The target is the dTTP/UTP pyrophosphatase from Erysipelotrichaceae.

Target sequence: MRDIILASQSPRRKELMESVGIPFRVMVSDSEEVFNEAIAIEDAIQEVAIAKAQSIAKQHPESIVIGCDTIVYQNGKILGKPKDQEEAFQMLKSYSNSSHQVISGVAIIANGKIESFASVTEVHFYPLSDEEILAYIEAEQPYDKAGAYGIQEKAKAFVKSIDGDYFTIMGLPIAALYQRLKKFQ

Starting binder: RRLRDFPEEEQELYREAIAFLYDNGTPEQRAAFHEFFYGGGAAAVLRYVSQGRPLEEFLELYFLAQ

This is the structural model for those sequences.
Amino acid sequence: MRDIILASQSPRRKELMESVGIPFRVMVSDSEEVFNEAIAIEDAIQEVAIAKAQSIAKQHPESIVIGCDTIVYQNGKILGKPKDQEEAFQMLKSYSNSSHQVISGVAIIANGKIESFASVTEVHFYPLSDEEILAYIEAEQPYDKAGAYGIQEKAKAFVKSIDGDYFTIMGLPIAALYQRLKKFQ
Amino acid sequence: RRLRDFPEEEQELYREAIAFLYDNGTPEQRAAFHEFFYGGGAAAVLRYVSQGRPLEEFLELYFLAQ
């Protein structure tokens, strides 16, 4: 079996890889994750995923290396990890009775070749009261999550519908990744 | 124009180039390569590599050399 390296420390991505029976190990390094603002967001996120994978792949040429980046995108802006409660509140309030996109870019580096793809999911929220938002932030402390929420937590109760891939919201489009990995096995 | 609109072999070259430039270049050098490639330079990159010359050599000579 080919050695597979996931270039991510994300617990959710590890869980998804494990859930479909992909054997892997984790390695990460410092890479600059600067988005190219001159190109479409779907292409820009793939470049970041490539950079993350390449930072490991250059030292492991016999391995399959997977890089991934996931963002929350709304009104032309990337919504990162909130710095504090006020920022988390404003992000969640902006989703209330509205929509936003969760976009993942994935890179697969094997045999000196690089493949990549993007997965876009649109998420629609119910109307949320300020009290609900504040209670969520206090209970879940979502400061380590892009866009101030995680779909596996209490925030699933806020989601009215999704249009796309649920696992992209979790942080890795595992089905599409699995299908693309088949040609390397 | 999106990367997916290029022929597959040009897409592969672009992804390899970007990986190398993330590892060895600056954001400005990556942007310069993007502008070159999307502006009609993709065929020149493919021709260079098709002659058996390394992509990294092309990038070092034309985008990393100061």

Every effect reported here is computed from a predicted structure, and nothing is measured.

## Step 1: Leu3Asn, Ala19Phe, His34Ser

In the binder, Leu3 in the opening loop makes a backbone hydrogen bond to target Asp43. Ala19 in helix 1 rests on target Gln54, and His34 in helix 2 on target Ile39. Predicted binding after these changes is far worse than that of the starting design. No reliable complex emerges. Phenylalanine may be too bulky for alanine's place, but the three effects can't be separated.

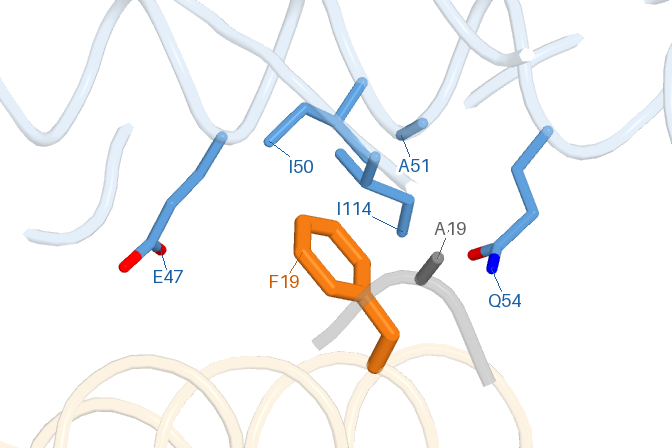
Ala19Phe near target Ile50, Gln54 and Ile114, with the old side chain gray, the new one orange and target residues blue. These views use one predicted model apiece and draw its polar contacts as dashes; the text goes by what most predictions agree on, which may be fewer bonds.

## Step 2: Arg2Tyr, Arg15Tyr, Ala19Ser

Arg2 forms salt bridges with target Glu42 and Asp43. Arg15 lies against target Ile50, Ile114 and Glu115 and hydrogen-bonds to the Ile114 backbone, while Ala19 touches target Gln54. For this variant, the modelled interface binds far worse, with no trustworthy placement. Removing two positive charges that face acidic residues is a plausible cause.

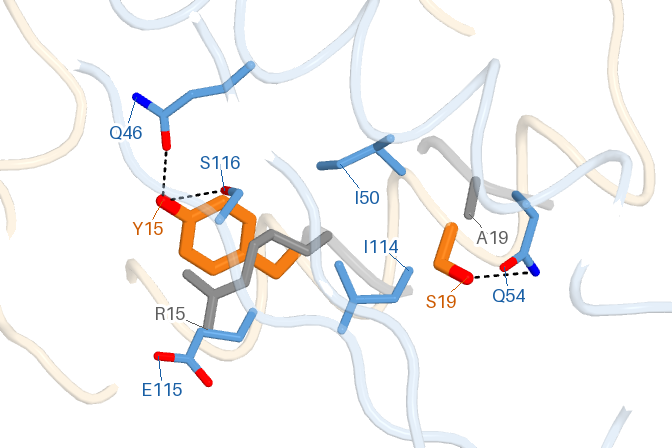
Arg15Tyr and Ala19Ser near target Ile50, Gln54, Ile114 and Glu115.

## Step 3: His34Ser

Here the histidine against target Ile39 is replaced on its own. Predicted binding goes up sharply, and this becomes the parent sequence.

Ser34 hydrogen-bonds to target Asn36. Binder Tyr22, Pro27 and Glu35 also gain contact with target Glu32, Val34 and Ala38, respectively. The smaller side chain probably lets helix 2 settle against this target loop. It also suggests that the trouble in step 1 lies with Leu3Asn, Ala19Phe or both.

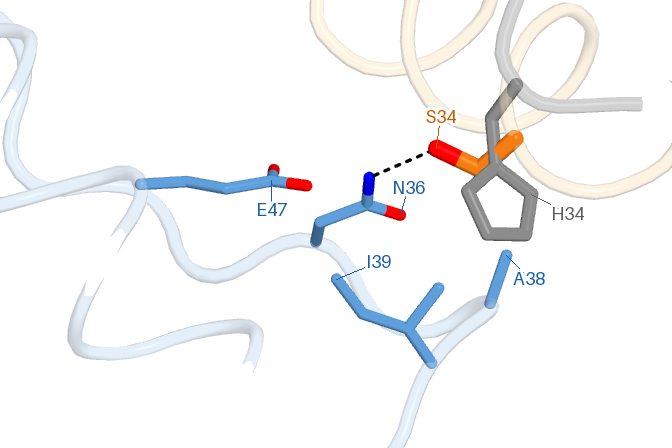
His34Ser near target Asn36, Ala38 and Ile39.

## Step 4: Pro27Tyr, Arg30Lys, Glu35Leu

Along helix 2, Pro27 touches target Val34, Arg30 pairs with target Glu32, and Glu35 touches target Ala38. Computed binding after these changes is worse than that of the parent sequence.

Tyr27 adds a hydrogen bond to the target's Glu37 backbone, Lys30 switches to target Glu47, and Leu35 stays on Ala38. However, binder Tyr22 loses its contact with target Glu32 and its bond to the Val34 backbone, and binder Glu12 loses its salt bridge. Those losses may outweigh the new bonds.

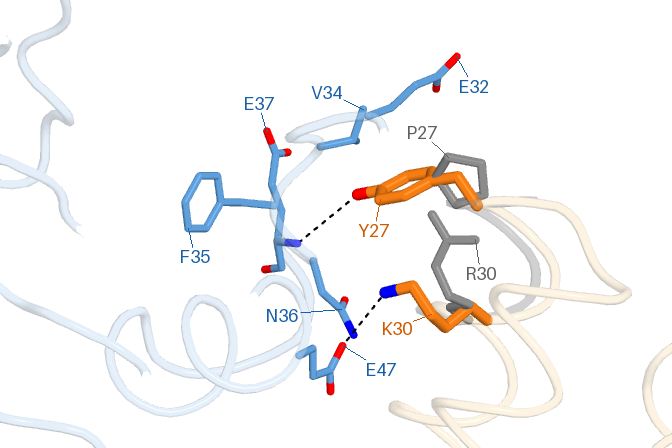
Pro27Tyr and Arg30Lys near target Glu32, Val34, Glu37 and Glu47.

## Step 5: Glu12Gln

Glu12 in helix 1 forms a salt bridge with target Lys113. For the Glu12Gln variant, the interface is expected to bind about the same, and the parent sequence stays. The neutral glutamine only grazes target Gly112, Lys113 and Ile114, so this charge pair seems to contribute little.

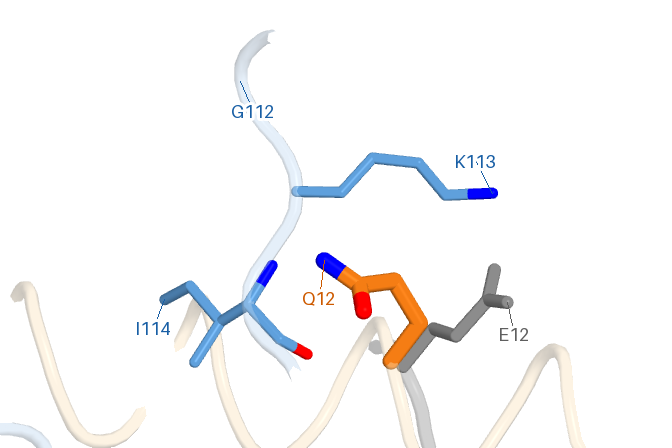
Glu12Gln near target Gly112, Lys113 and Ile114.

## Step 6: Leu3Arg, Arg15His, Tyr38Arg

Leu3 has its backbone bond to target Asp43, Arg15 spans target Ile50, Ile114 and Glu115, and Tyr38 in helix 2 leans on target Ile39. Predicted binding drops steeply, leaving no dependable complex to inspect. Histidine lacks arginine's reach and is mostly uncharged, which could matter, though either other change could also be responsible.

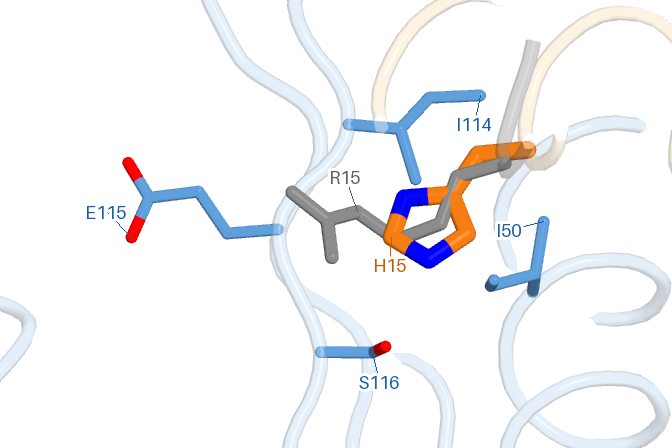
Arg15His near target Ile50, Ile114 and Glu115.

## Step 7: Ala31Glu, Ser34Arg, Tyr38Phe

Ala31 in helix 2 just brushes target Asn36 and Ala38, Ser34 bonds to Asn36, and Tyr38 contacts target Ile39. Modelled binding after these changes is far worse than that of the parent sequence.

Glu31 hydrogen-bonds to target Asn36 and Arg34 reaches target Glu47 for a salt bridge, but Phe38 hardly meets Ile39. Binder Tyr22 again loses its hold on target Glu32 and Val34. A large residue at 34 may push the binder off this loop, which would fit step 3.

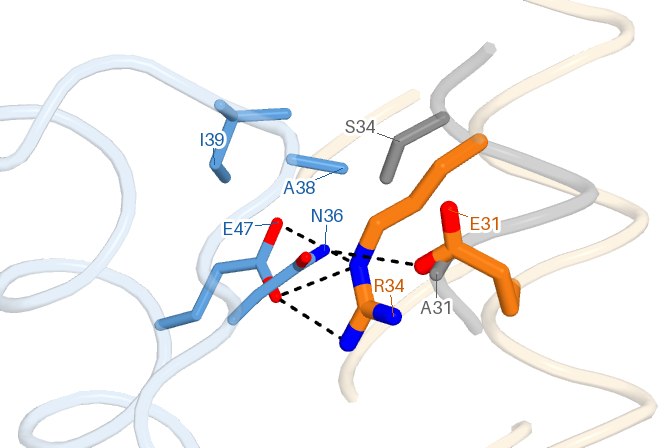
Ser34Arg and Ala31Glu near target Asn36, Ala38 and Glu47.

## Step 8: Asp23Glu, Ala31Glu, Glu35Arg

Asp23 in helix 1 pairs with target Lys58, Ala31 skims target Asn36 and Ala38, and Glu35 touches Ala38. For this variant, the interface is predicted to bind better, and all three changes enter the parent sequence.

Glu23 keeps the salt bridge, while Arg35 makes only slight contact with target Ala38. Glu31 now lies along target Asn36, Glu37 and Ala38 and hydrogen-bonds to the Glu37 backbone, despite the like charge nearby. That fuller contact may explain the gain, as might a less negative residue at 35, but neither is isolated.

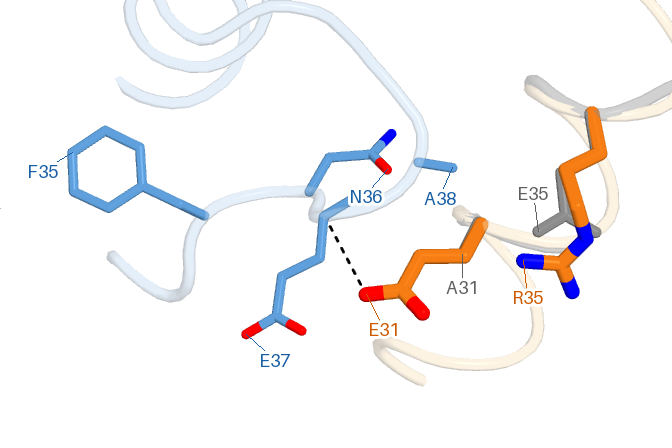
Ala31Glu and Glu35Arg near target Asn36, Glu37 and Ala38.

## Step 9: Arg15Glu, Glu16Arg, Ile18Val

In helix 1, Arg15 holds target Ile50, Ile114 and Glu115, Glu16 grazes target Gly112 and Ile114, and Ile18 sits against target Glu47. Computed binding falls a long way.

Glu15 still touches both isoleucines and bonds to target Ser116, but loses the Ile114 backbone bond and the Glu115 contact. Arg16 remains marginal, Val18 stays on target Glu47, and binder Arg30 loses its salt bridge. Charge reversal at 15 is the likeliest cause, since glutamate cannot donate a hydrogen bond to a backbone carbonyl as arginine can.

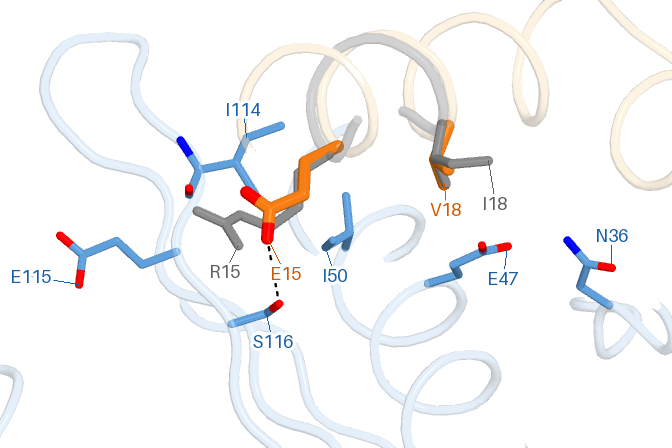
Arg15Glu and Ile18Val near target Glu47, Ile50, Ile114 and Ser116.

## Step 10: Arg2Pro, Arg15Val, Ser34Thr

Arg2 pairs with target Glu42 and Asp43, Arg15 bonds to the target's Ile114 backbone, and Ser34 bonds to target Asn36. Predicted binding after these changes is far worse than that of the parent sequence.

Pro2 makes no lasting contact, and neighbouring Leu3 loses its backbone bond. Val15 keeps only the packing against target Ile50 and Ile114. Thr34 preserves the Asn36 bond and adds contact with target Ala38, so the damage more likely comes from positions 2 and 15.

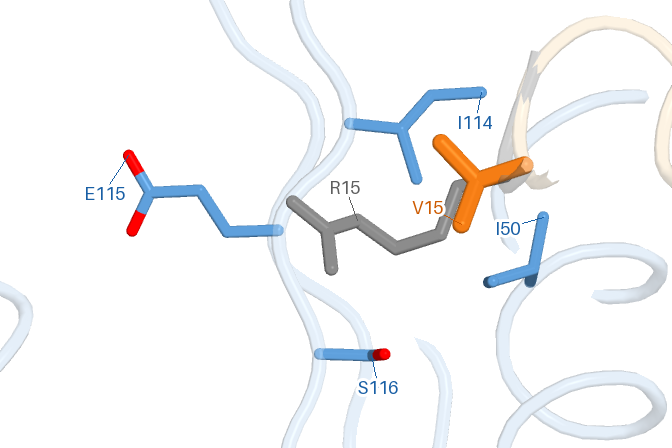
Arg15Val near target Ile50, Ile114 and Glu115.

## Step 11: Arg2Tyr, Tyr22Lys, Tyr38Phe

Tyr22 in helix 1 contacts target Glu32, Glu47 and Ala51 and bonds to the Val34 backbone. Arg2 pairs with target Glu42 and Asp43, and Tyr38 touches target Ile39. For this variant, the modelled interface binds far worse, and no convincing arrangement appears. Lysine suits the nearby acids in charge but probably cannot replace a broad ring tipped with a hydroxyl. The other two changes may contribute.

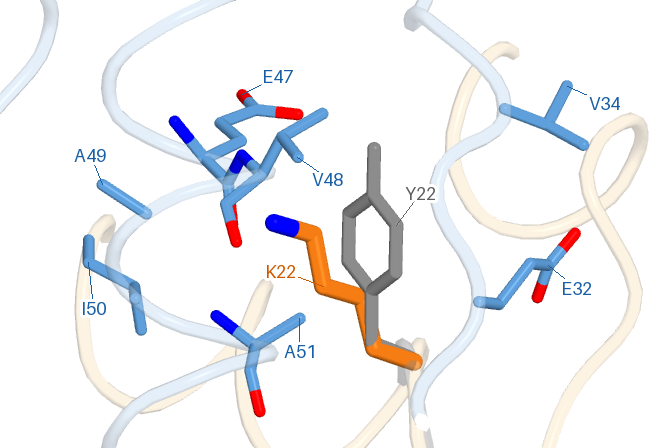
Tyr22Lys, laid onto the parent's pose, near target Glu32, Val34, Glu47 and Ala51.

## Step 12: Ala19Val

Ala19 rests against target Gln54. With valine there, predicted binding goes down.

Val19 adds contact with target Ile114, and two hydrogen bonds appear elsewhere. However, binder Arg15 leaves target Glu115, and binder Glu23 gives up its salt bridge to target Lys58. The branched side chain seems to nudge helix 1 enough to disturb its neighbours.

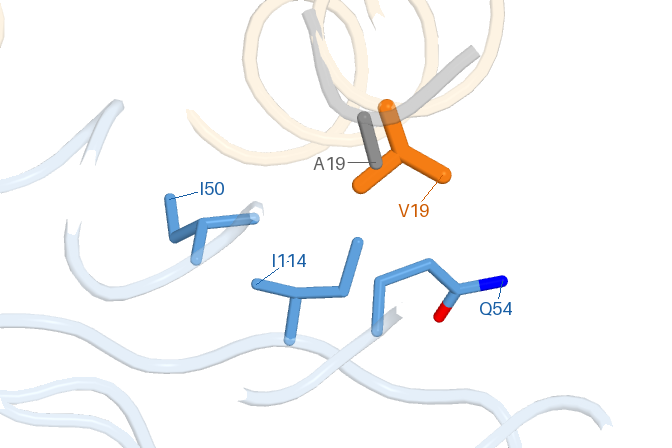
Ala19Val near target Ile50, Gln54 and Ile114.

## Step 13: Arg2Asn, Tyr14Asn, Glu23Gln

Arg2 pairs with target Glu42 and Asp43, Tyr14 in helix 1 hydrogen-bonds to target Glu47, and Glu23 pairs with target Lys58. Expected binding after these changes is on par with that of the parent sequence, which is kept.

Asn2 hydrogen-bonds to target Asp43, Gln23 hydrogen-bonds to Lys58, and Asn14 scarcely reaches Glu47. Binder Arg4 picks up a salt bridge to target Glu42. These substitute contacts may compensate, and they suggest that losing the charge at 2 is not enough to explain the earlier drops.

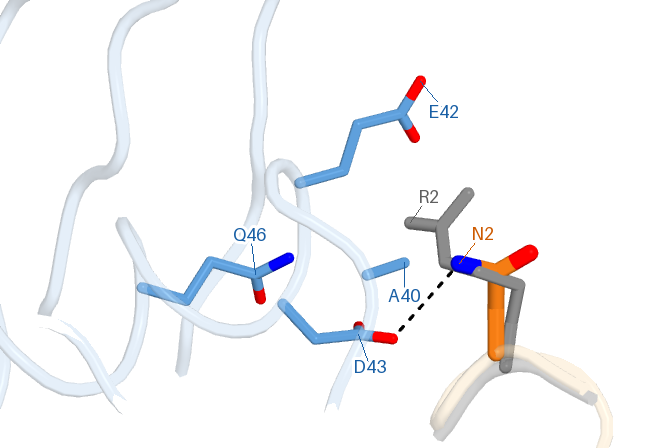
Arg2Asn near target Glu42 and Asp43.

## Step 14: Ile18Arg

Ile18 sits against target Glu47. For the Ile18Arg variant, the interface is predicted to bind far worse, with no credible docked structure. Although the opposite charges look attractive, a long, charged side chain probably fits poorly where a compact hydrophobic one sits.

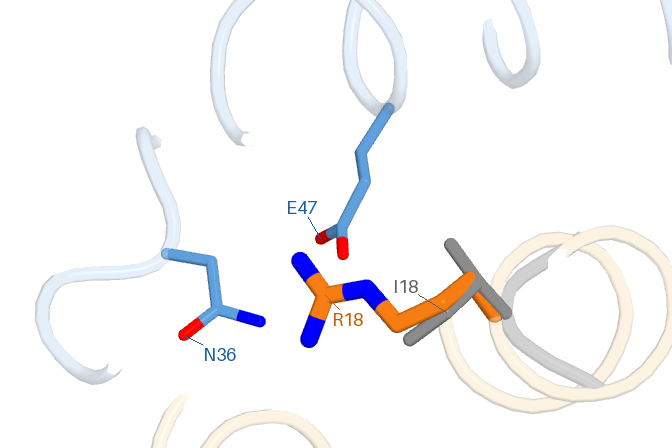
Ile18Arg, laid onto the parent's pose, near target Asn36 and Glu47.

## Step 15: Tyr22His, Pro27Glu, Arg35Glu

Tyr22 connects target Glu32, Val34, Glu47 and Ala51, Pro27 touches target Val34, and Arg35 grazes target Ala38. Computed binding goes down.

His22 retains only target Ala51, while Glu27 and Glu35 keep their predecessors' contacts. Binder Glu31 loses its packing on target Asn36 and Glu37. The shorter ring probably cannot span the site, and added negative charge near an acidic loop may also hurt.

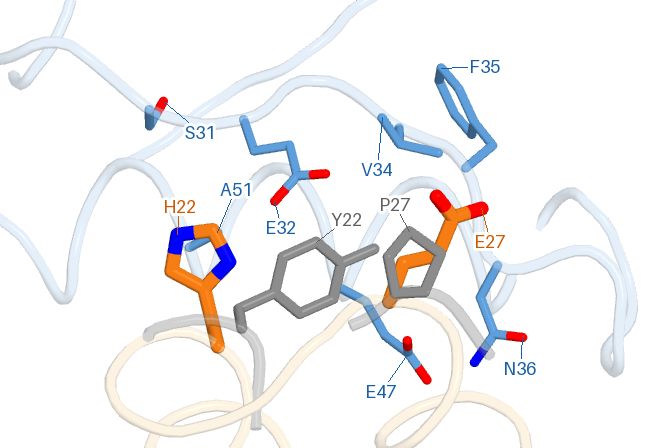
Tyr22His and Pro27Glu near target Glu32, Val34, Glu47 and Ala51.

## What the target wants

The best design comes from step 8 and carries Asp23Glu, Ala31Glu, His34Ser and Glu35Arg. It is predicted to bind far better than the start, with a confidently modelled interface.

Final binder: RRLRDFPEEEQELYREAIAFLYENGTPEQREAFSRFFYGGGAAAVLRYVSQGRPLEEFLELYFLAQ

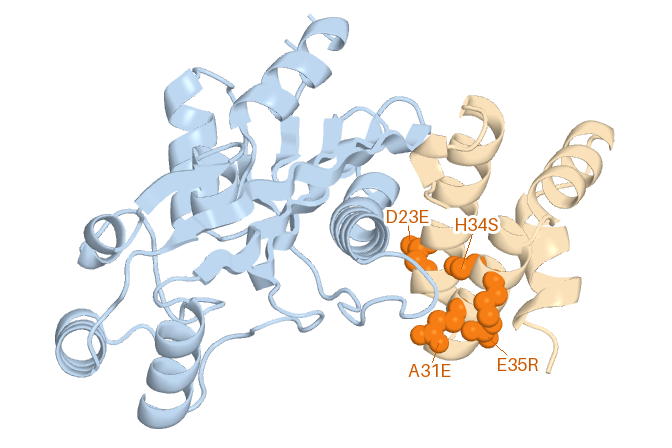
The final complex, with the target pale blue, the binder pale orange and side chains that differ from the start as orange spheres.

On helix 1, the predictions favor arginine at 15 to cover target Ile50 and bond to the Ile114 backbone, and tyrosine at 22 to link the target's helix to its loop. Every variant replacing either fares worse, though always alongside other changes. Between them, they favor hydrophobic isoleucine at 18 and small alanine at 19.

On helix 2, the clearest preference is a small hydrogen-bonding residue at 34, facing target Asn36. Glutamate at 31 belongs to the favored combination, and Pro27, Arg30 and Tyr38 are best kept, though none is tested alone. Binder positions 2, 12, 14 and 23 appear to tolerate neutral polar side chains.

The predictions argue against bulk at 19 or 34, arginine at 18, and any new contact that costs Tyr22 its hold on the target loop.